The target is the addiction module toxin RelE, from bacteria.

Target sequence: MRIISKRTLVDFWLVHAAAQRPLDEWFRFVRRAEWENSQDIKRDFASASFLGDNRVVFNIGGNKFRLIVWVNYAAQAVYIKFIGTHAEYDKIDVEKI

Starting minibinder sequence: DKLYRAVNELMFQLFVALAKKEHDKAVKILHQILDLVDDKKVKKAARSLARNVHRSTTMQNYNAMFKLYDAVEEAFSQ

Modelled complex:
């Protein structure tokens, strides 16, 4: 999958150093993944949640961080909508993301 | 960087517009990117996509958008 953008992840882990390794591992895995549907995502990330409108929530570093992406399967691309701590995630309106 | 975030949001809106085949909207978004970014490679890629979007397949438009995205990331990596 093409990921838009790694810069969004790098900017986050420069402030949240504990996110660096799990986000880099997520990035490298997804970069090589060829997801055709949500079942492929759930197979690779069993704790992933699906919000509708092709939006997916990943748990990063156990329960420390939340990553929200938008997926376009036809384009084989993932757009990073949100990255934050679980506390920051609890405060956002996911319908507005 | 506020400029990068604004351009990146327009890139997302462009991606959605291309996916929905809303080509006139895609052209408007490309002009907004052109107004924000003064980079030769970004300008070339954005203008090329805008010229061709109505006569290109969806996959051709995605490939042109990815060339634009790569140019944007290069311009902001300095």
């Amino acid at each position: 999958m093409r990921i838009i953008s790694k810069r969004t992840l790098v900017d986050f882990w420069l402030v949240h150093a504990a996110a660096q390794r799990p986000l880099d591992e997520w990035f490298r895995f997804v970069r090589r993944a060829e997801w055709e549907n949500s079942q492929d995502i759930k197979r690779d990330f069993a704790s992933a949640s699906f919000l509708g409108d092709n939006r997916v929530v990943f748990n990063i570093g156990g329960n420390k961080f939340r990553l929200i992406v938008w997926v376009n399967y036809a384009a084989q691309a993932v757009y990073i909508k949100f990255i934050g701590t679980h506390a920051e995630y609890d405060k956002i309106d996911v319908e507005k993301i | 960087d506020k400029l990068y975030r604004a351009v990146n949001e327009l890139m997302f809106q462009l991606f959605v517009a291309l996916a929905k085949k809303e080509h006139d909207k895609a052209v408007k978004i490309l002009h907004q990117i052109l107004d924000l970014v003064d980079d030769k490679k970004v300008k070339k890629a954005a203008r090329s996509l805008a010229r061709n979007v109505h006569r290109s397949t969806t996959m051709q438009n995605y490939n042109a958008m990815f060339k634009l995205y790569d140019a944007v990331e290069e311009a902001f990596s300095q």

Every structure here is a prediction, and every outcome comes from comparing predicted interfaces, not from measurement.

The first mutant, Q13R/V72I, outperforms the starting design in silico. Binder position 13 lies in helix 1 and position 72 in helix 4, and neither makes a steady contact with the target before or after. The contacts therefore do not explain the gain, and it cannot be assigned to either mutation alone. Both are carried forward.

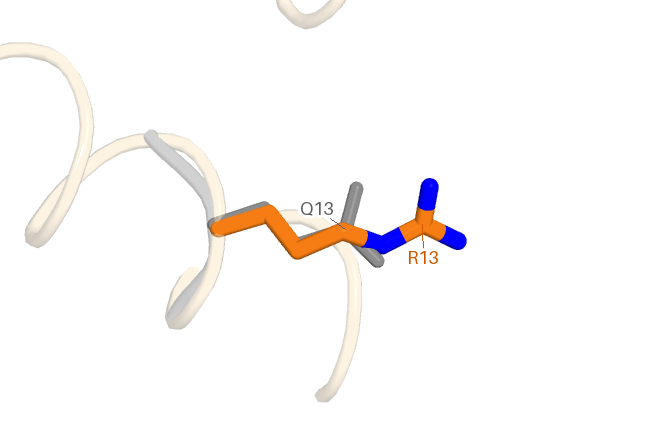
Close-up of Q13R, with the old side chain in gray and the new one in orange; target residues, blue in the close-ups, are too distant to be drawn here. The close-ups each come from a single predicted structure, whose polar contacts are dashed; a bond that most other predictions lack is treated as absent in the text.

D70G underperforms the best design so far. The binder's D70, in helix 4, forms a salt bridge with R2 on a strand of the target, and glycine leaves no contact there. Losing the charge pair is the likely cost, although glycine's poor helix propensity may add to it. D70 stays.

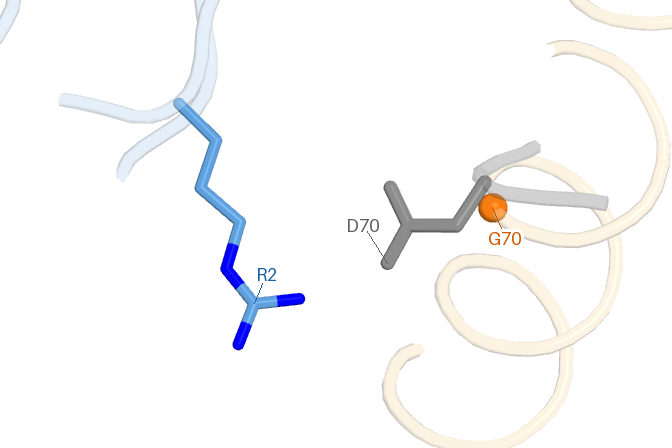
Close-up of D70G with the target's R2.

The double mutant E73S/F76L also falls behind in silico. In helix 4, E73 only grazes the target's S5 and R7, and the shorter serine makes no steady contact. Position 76 hydrogen bonds to the target's R7 through its backbone, which leucine does just as phenylalanine did. The visible change is small and the two mutations are not separated, so the cause is uncertain. Neither is kept.

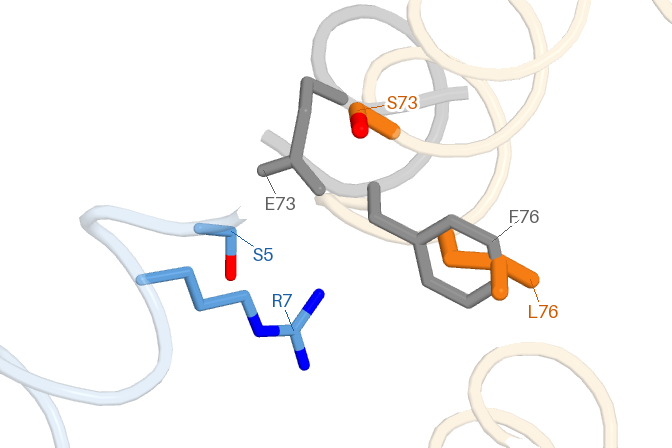
Close-up of E73S/F76L with the target's S5 and R7.

E73P underperforms as well and is dropped. The glutamate's faint contact with the target's S5 and R7 disappears, and neighboring binder residues shift: Y69 leaves the target's S5 for Y79, F66 picks up the target's I4, and F76 loses its backbone hydrogen bond to R7. Proline cannot donate a helical hydrogen bond, so it may distort the end of helix 4. Since both mutants lacking E73 do worse, the glutamate itself may also contribute.

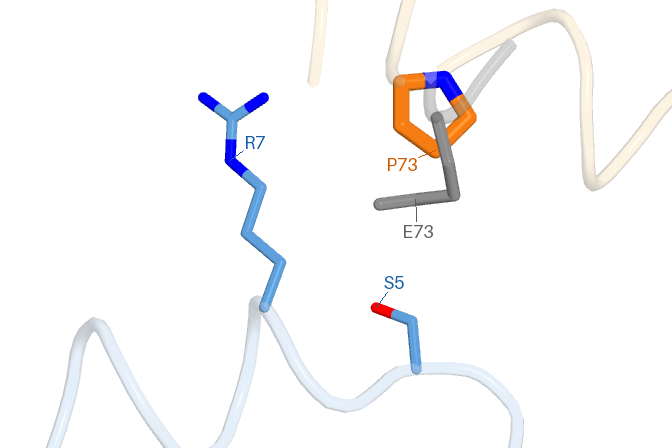
Close-up of E73P with the target's S5 and R7.

With D1F, the computed performance is essentially unchanged. The binder's first residue sits in a loop and just brushes the target's R7, while phenylalanine finds no steady partner. An aromatic ring apparently adds little where it has nothing to rest against, and D1 remains.

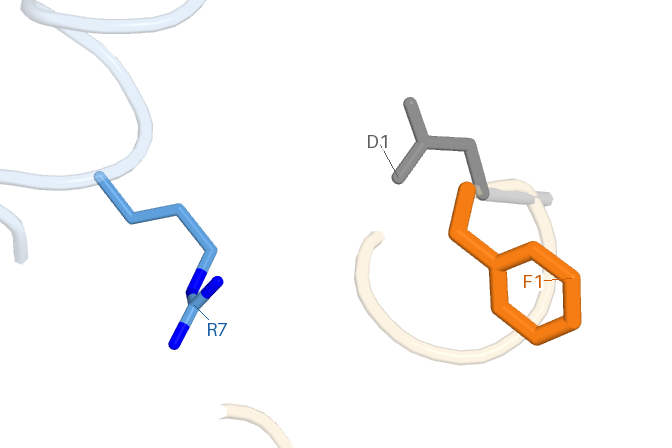
Close-up of D1F with the target's R7.

F66V underperforms by a wide margin. The binder's F66, in helix 4, lies against the target's R2 and A77. The mutant cannot be placed on the target with confidence, so its contacts are unknown. One plausible reading is that the short, branched valine cannot fill the space occupied by the ring. F66 is retained.

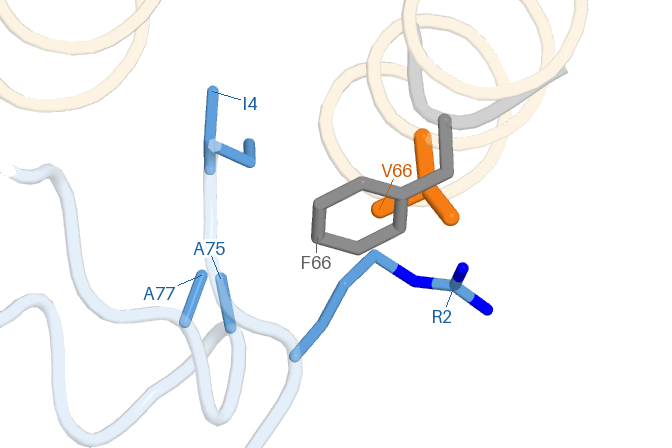
Close-up of F66V with the target's R2, I4, A75 and A77.

Y62F, too, falls far below the best design so far in silico. Y62, in helix 4, hydrogen bonds to the target's N72 and rests on A75. Phenylalanine touches both residues but has no hydroxyl for the bond, and the binder's N8 also stops packing against the target's Y79. Because the hydroxyl is the only chemical difference, the result suggests that this hydrogen bond is important and that nonpolar contact cannot replace it. The tyrosine stays.

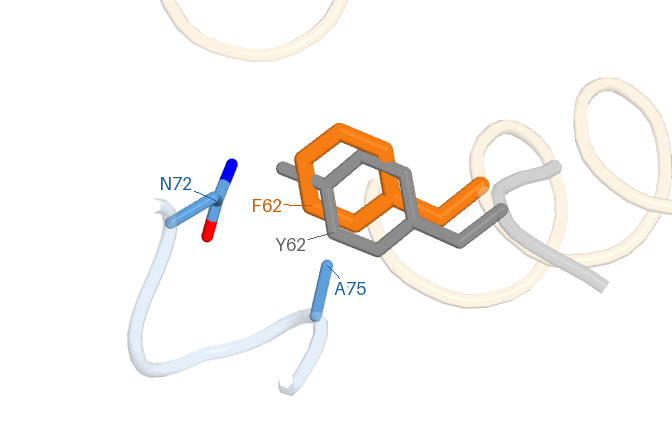
Close-up of Y62F with the target's N72 and A75.

T57S performs on a par with the best design so far. Position 57 is in a binder loop, and neither threonine nor serine has a steady contact with the target. Little change is expected from removing a methyl group away from the interface, and the mutation is not adopted.

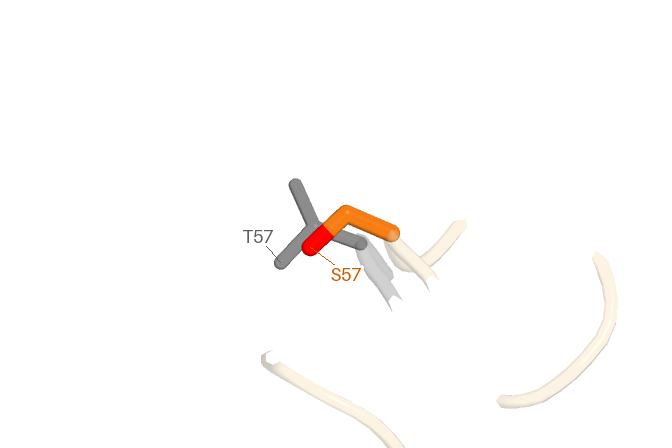
Close-up of T57S, with no target residue near enough to be drawn.

F15M makes no appreciable difference in silico. F15, in helix 1, spreads across the target's I4, W70, N72, A75 and A77. Methionine keeps only W70 and A77, while the binder's Y62 gains a contact with the target's A74. A flexible hydrophobic side chain seems sufficient here, which shows that a residue with many neighbors is not necessarily irreplaceable. With nothing gained, F15 is kept.

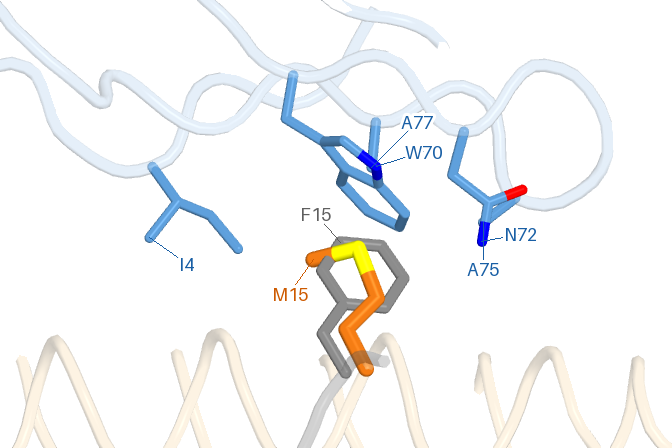
Close-up of F15M with the target's I4, W70, N72, A75 and A77.

The mutant F66Y heavily underperforms and is set aside. Tyrosine preserves the packing against the target's R2 and A77, and even adds a hydrogen bond to the backbone of A75, so the contacts alone do not account for the drop. The hydroxyl may crowd the site or be costly to bury. Taken with F66V, this points to a position sensitive to size and shape, where phenylalanine fits better than either a smaller or a larger, more polar residue.

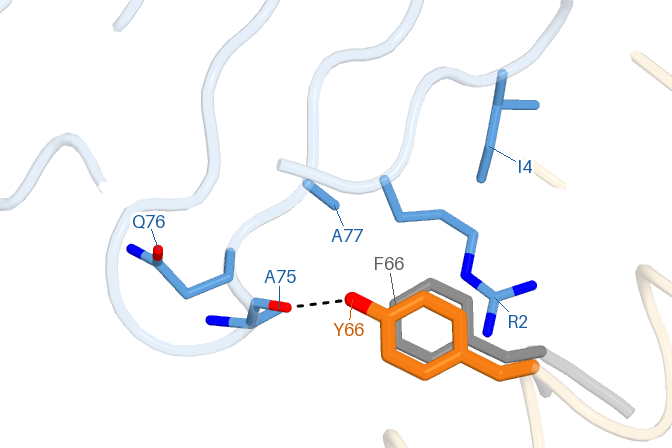
Close-up of F66Y with the target's R2, I4, A75, Q76 and A77.

M65F outperforms the best design so far and is carried forward. M65, in helix 4, has no steady contact with the target, whereas the new ring packs against the target's I4. Helix 1 adjusts as well: F15 trades I4 for the target's Y79, F12 gains a backbone hydrogen bond to Y79, and E9 forms a salt bridge with the target's K81. The phenylalanine probably fills out the hydrophobic interface over I4, and the altered seating of helix 1 may supply part of the benefit.

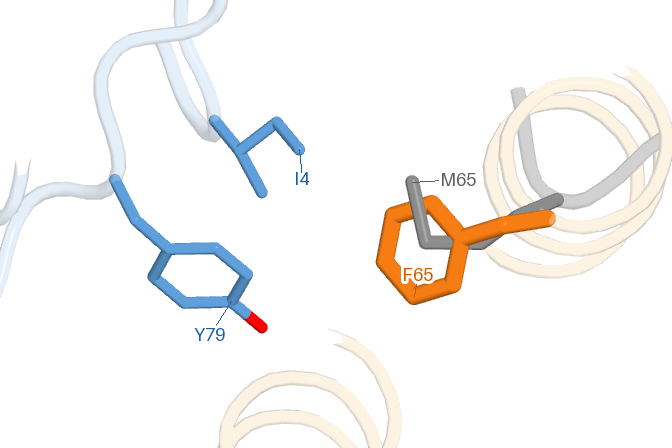
Close-up of M65F with the target's I4 and Y79.

Against this updated design, V16W underperforms in silico. The binder's V16, in helix 1, touches the target's W70. Tryptophan keeps that contact and extends to the target's D53, and the binder's A19 now meets W70 too. The extra contact brings no benefit, perhaps because the bulky indole fits awkwardly beside a charged carboxylate that prefers water. Valine stays.

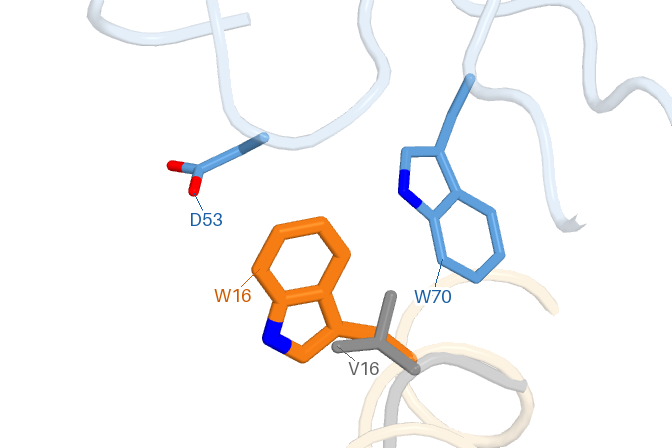
Close-up of V16W with the target's D53 and W70.

F66V/Y69F does far worse than the best design so far, and neither mutation is kept. In helix 4, F66 by now packs against the target's R2, A75 and A77, of which valine reaches only R2. Position 69 lies against the target's I4 and S5 with or without its hydroxyl. Helix 1 rearranges: Y4 loses its hydrogen bond to the target's S5, N8 its packing on Y79, and F15 its contact with A75. In exchange, F15 touches the target's I4, A19 meets W70, and K20 forms a salt bridge with D53. F66V alone was already very damaging, so it is the likelier cause, and the effect of Y69F remains unknown.

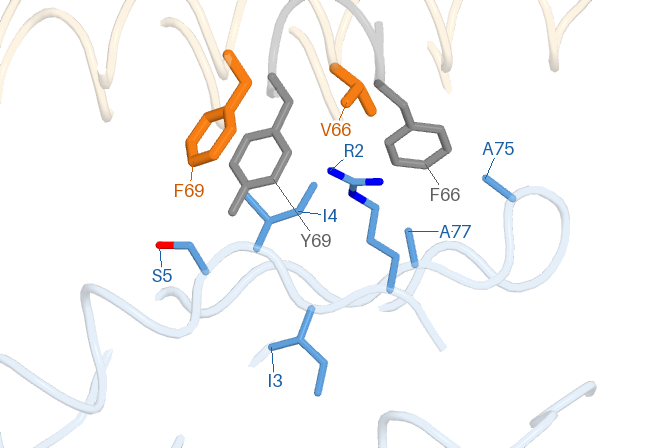
Close-up of F66V/Y69F with the target's R2, I3, I4, S5, A75 and A77.

F12L underperforms in the predictions. The binder's F12, in helix 1, packs against the target's W70, Y79 and K81 and has a backbone hydrogen bond to Y79. Leucine maintains all of these, but the binder's E9 loses its salt bridge with K81, while A19 gains contact with W70. A flat ring probably fits these aromatic neighbors and the lysine's aliphatic chain more closely than leucine can. F12 is retained.

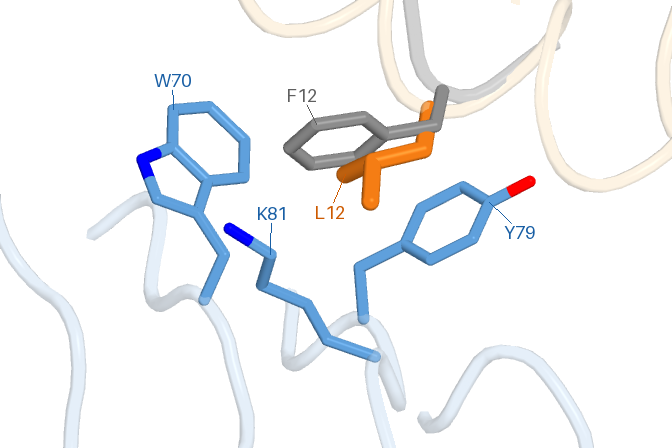
Close-up of F12L with the target's W70, Y79 and K81.

N8D outperforms the best design so far in silico and is adopted. This helix 1 position engages the target's Y79 through side-chain and backbone hydrogen bonds and through packing, and aspartate keeps the same pattern. Elsewhere, the binder's R5 gains a hydrogen bond to the target's T8, and F66 loses contact with the target's A75. A carboxylate may accept a hydrogen bond from tyrosine more readily than an amide does, and the negative charge may suit a site that includes the target's R7 and K81.

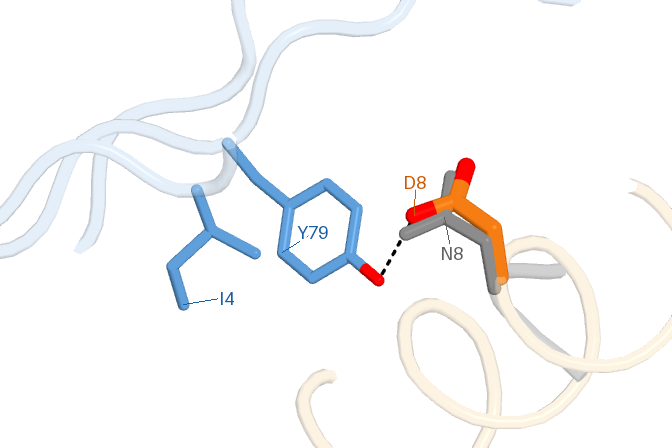
Close-up of N8D with the target's I4 and Y79.

F12M underperforms by a large margin and is not kept. Methionine holds on to the target's Y79 and K81, including the backbone hydrogen bond, but loses W70. Other binder residues gain packing, F15 on the target's I4, A19 on W70 and Y62 on N72, without making up the deficit. Both aliphatic replacements at position 12 do worse, which suggests a preference for an aromatic ring, and the steeper drop here may reflect the lost W70 contact.

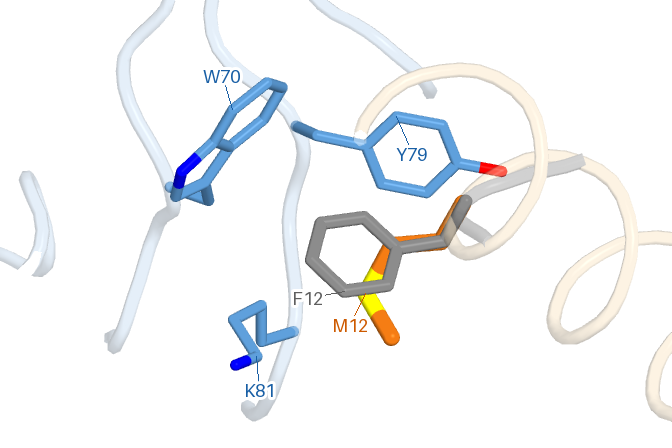
Close-up of F12M with the target's W70, Y79 and K81.

The best design overall carries N8D/Q13R/M65F/V72I. It far outperforms the starting design in silico, and its interface is predicted with confidence.

Final sequence: DKLYRAVDELMFRLFVALAKKEHDKAVKILHQILDLVDDKKVKKAARSLARNVHRSTTMQNYNAFFKLYDAIEEAFSQ

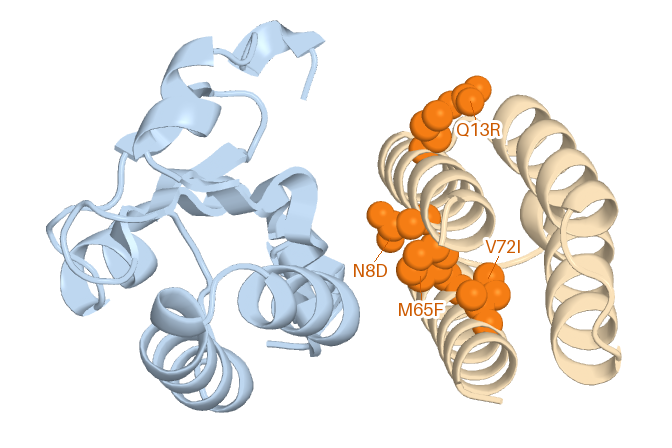
The final complex, with the target in pale blue, the binder in pale orange and the side chains that differ from the start as orange spheres.

The predictions favor a binder whose helices 1 and 4 lay aromatic side chains over the target's strands, covering I4, W70, A77 and Y79. Phenylalanine is preferred at binder position 12, against the target's W70, Y79 and K81; at 65, against I4; and at 66, against R2 and A77. Binder position 15 accepts phenylalanine or methionine, and 16 does better with valine than with tryptophan.

Around this core, the favored polar groups are the binder's Y62 hydroxyl for the target's N72, D8 for Y79 and D70 for R2. The final model also pairs the binder's E9 with the target's K81 and R5 with D11, and places the binder's Y4 and Y69 by the target's S5, though none of these is tested alone. The predictions argue against leucine or methionine at binder position 12, valine or tyrosine at 66, phenylalanine at 62, glycine at 70 and proline at 73. Additional contacts are not enough in themselves, and the favored designs appear to be those in which each side chain matches the shape and polarity of its site.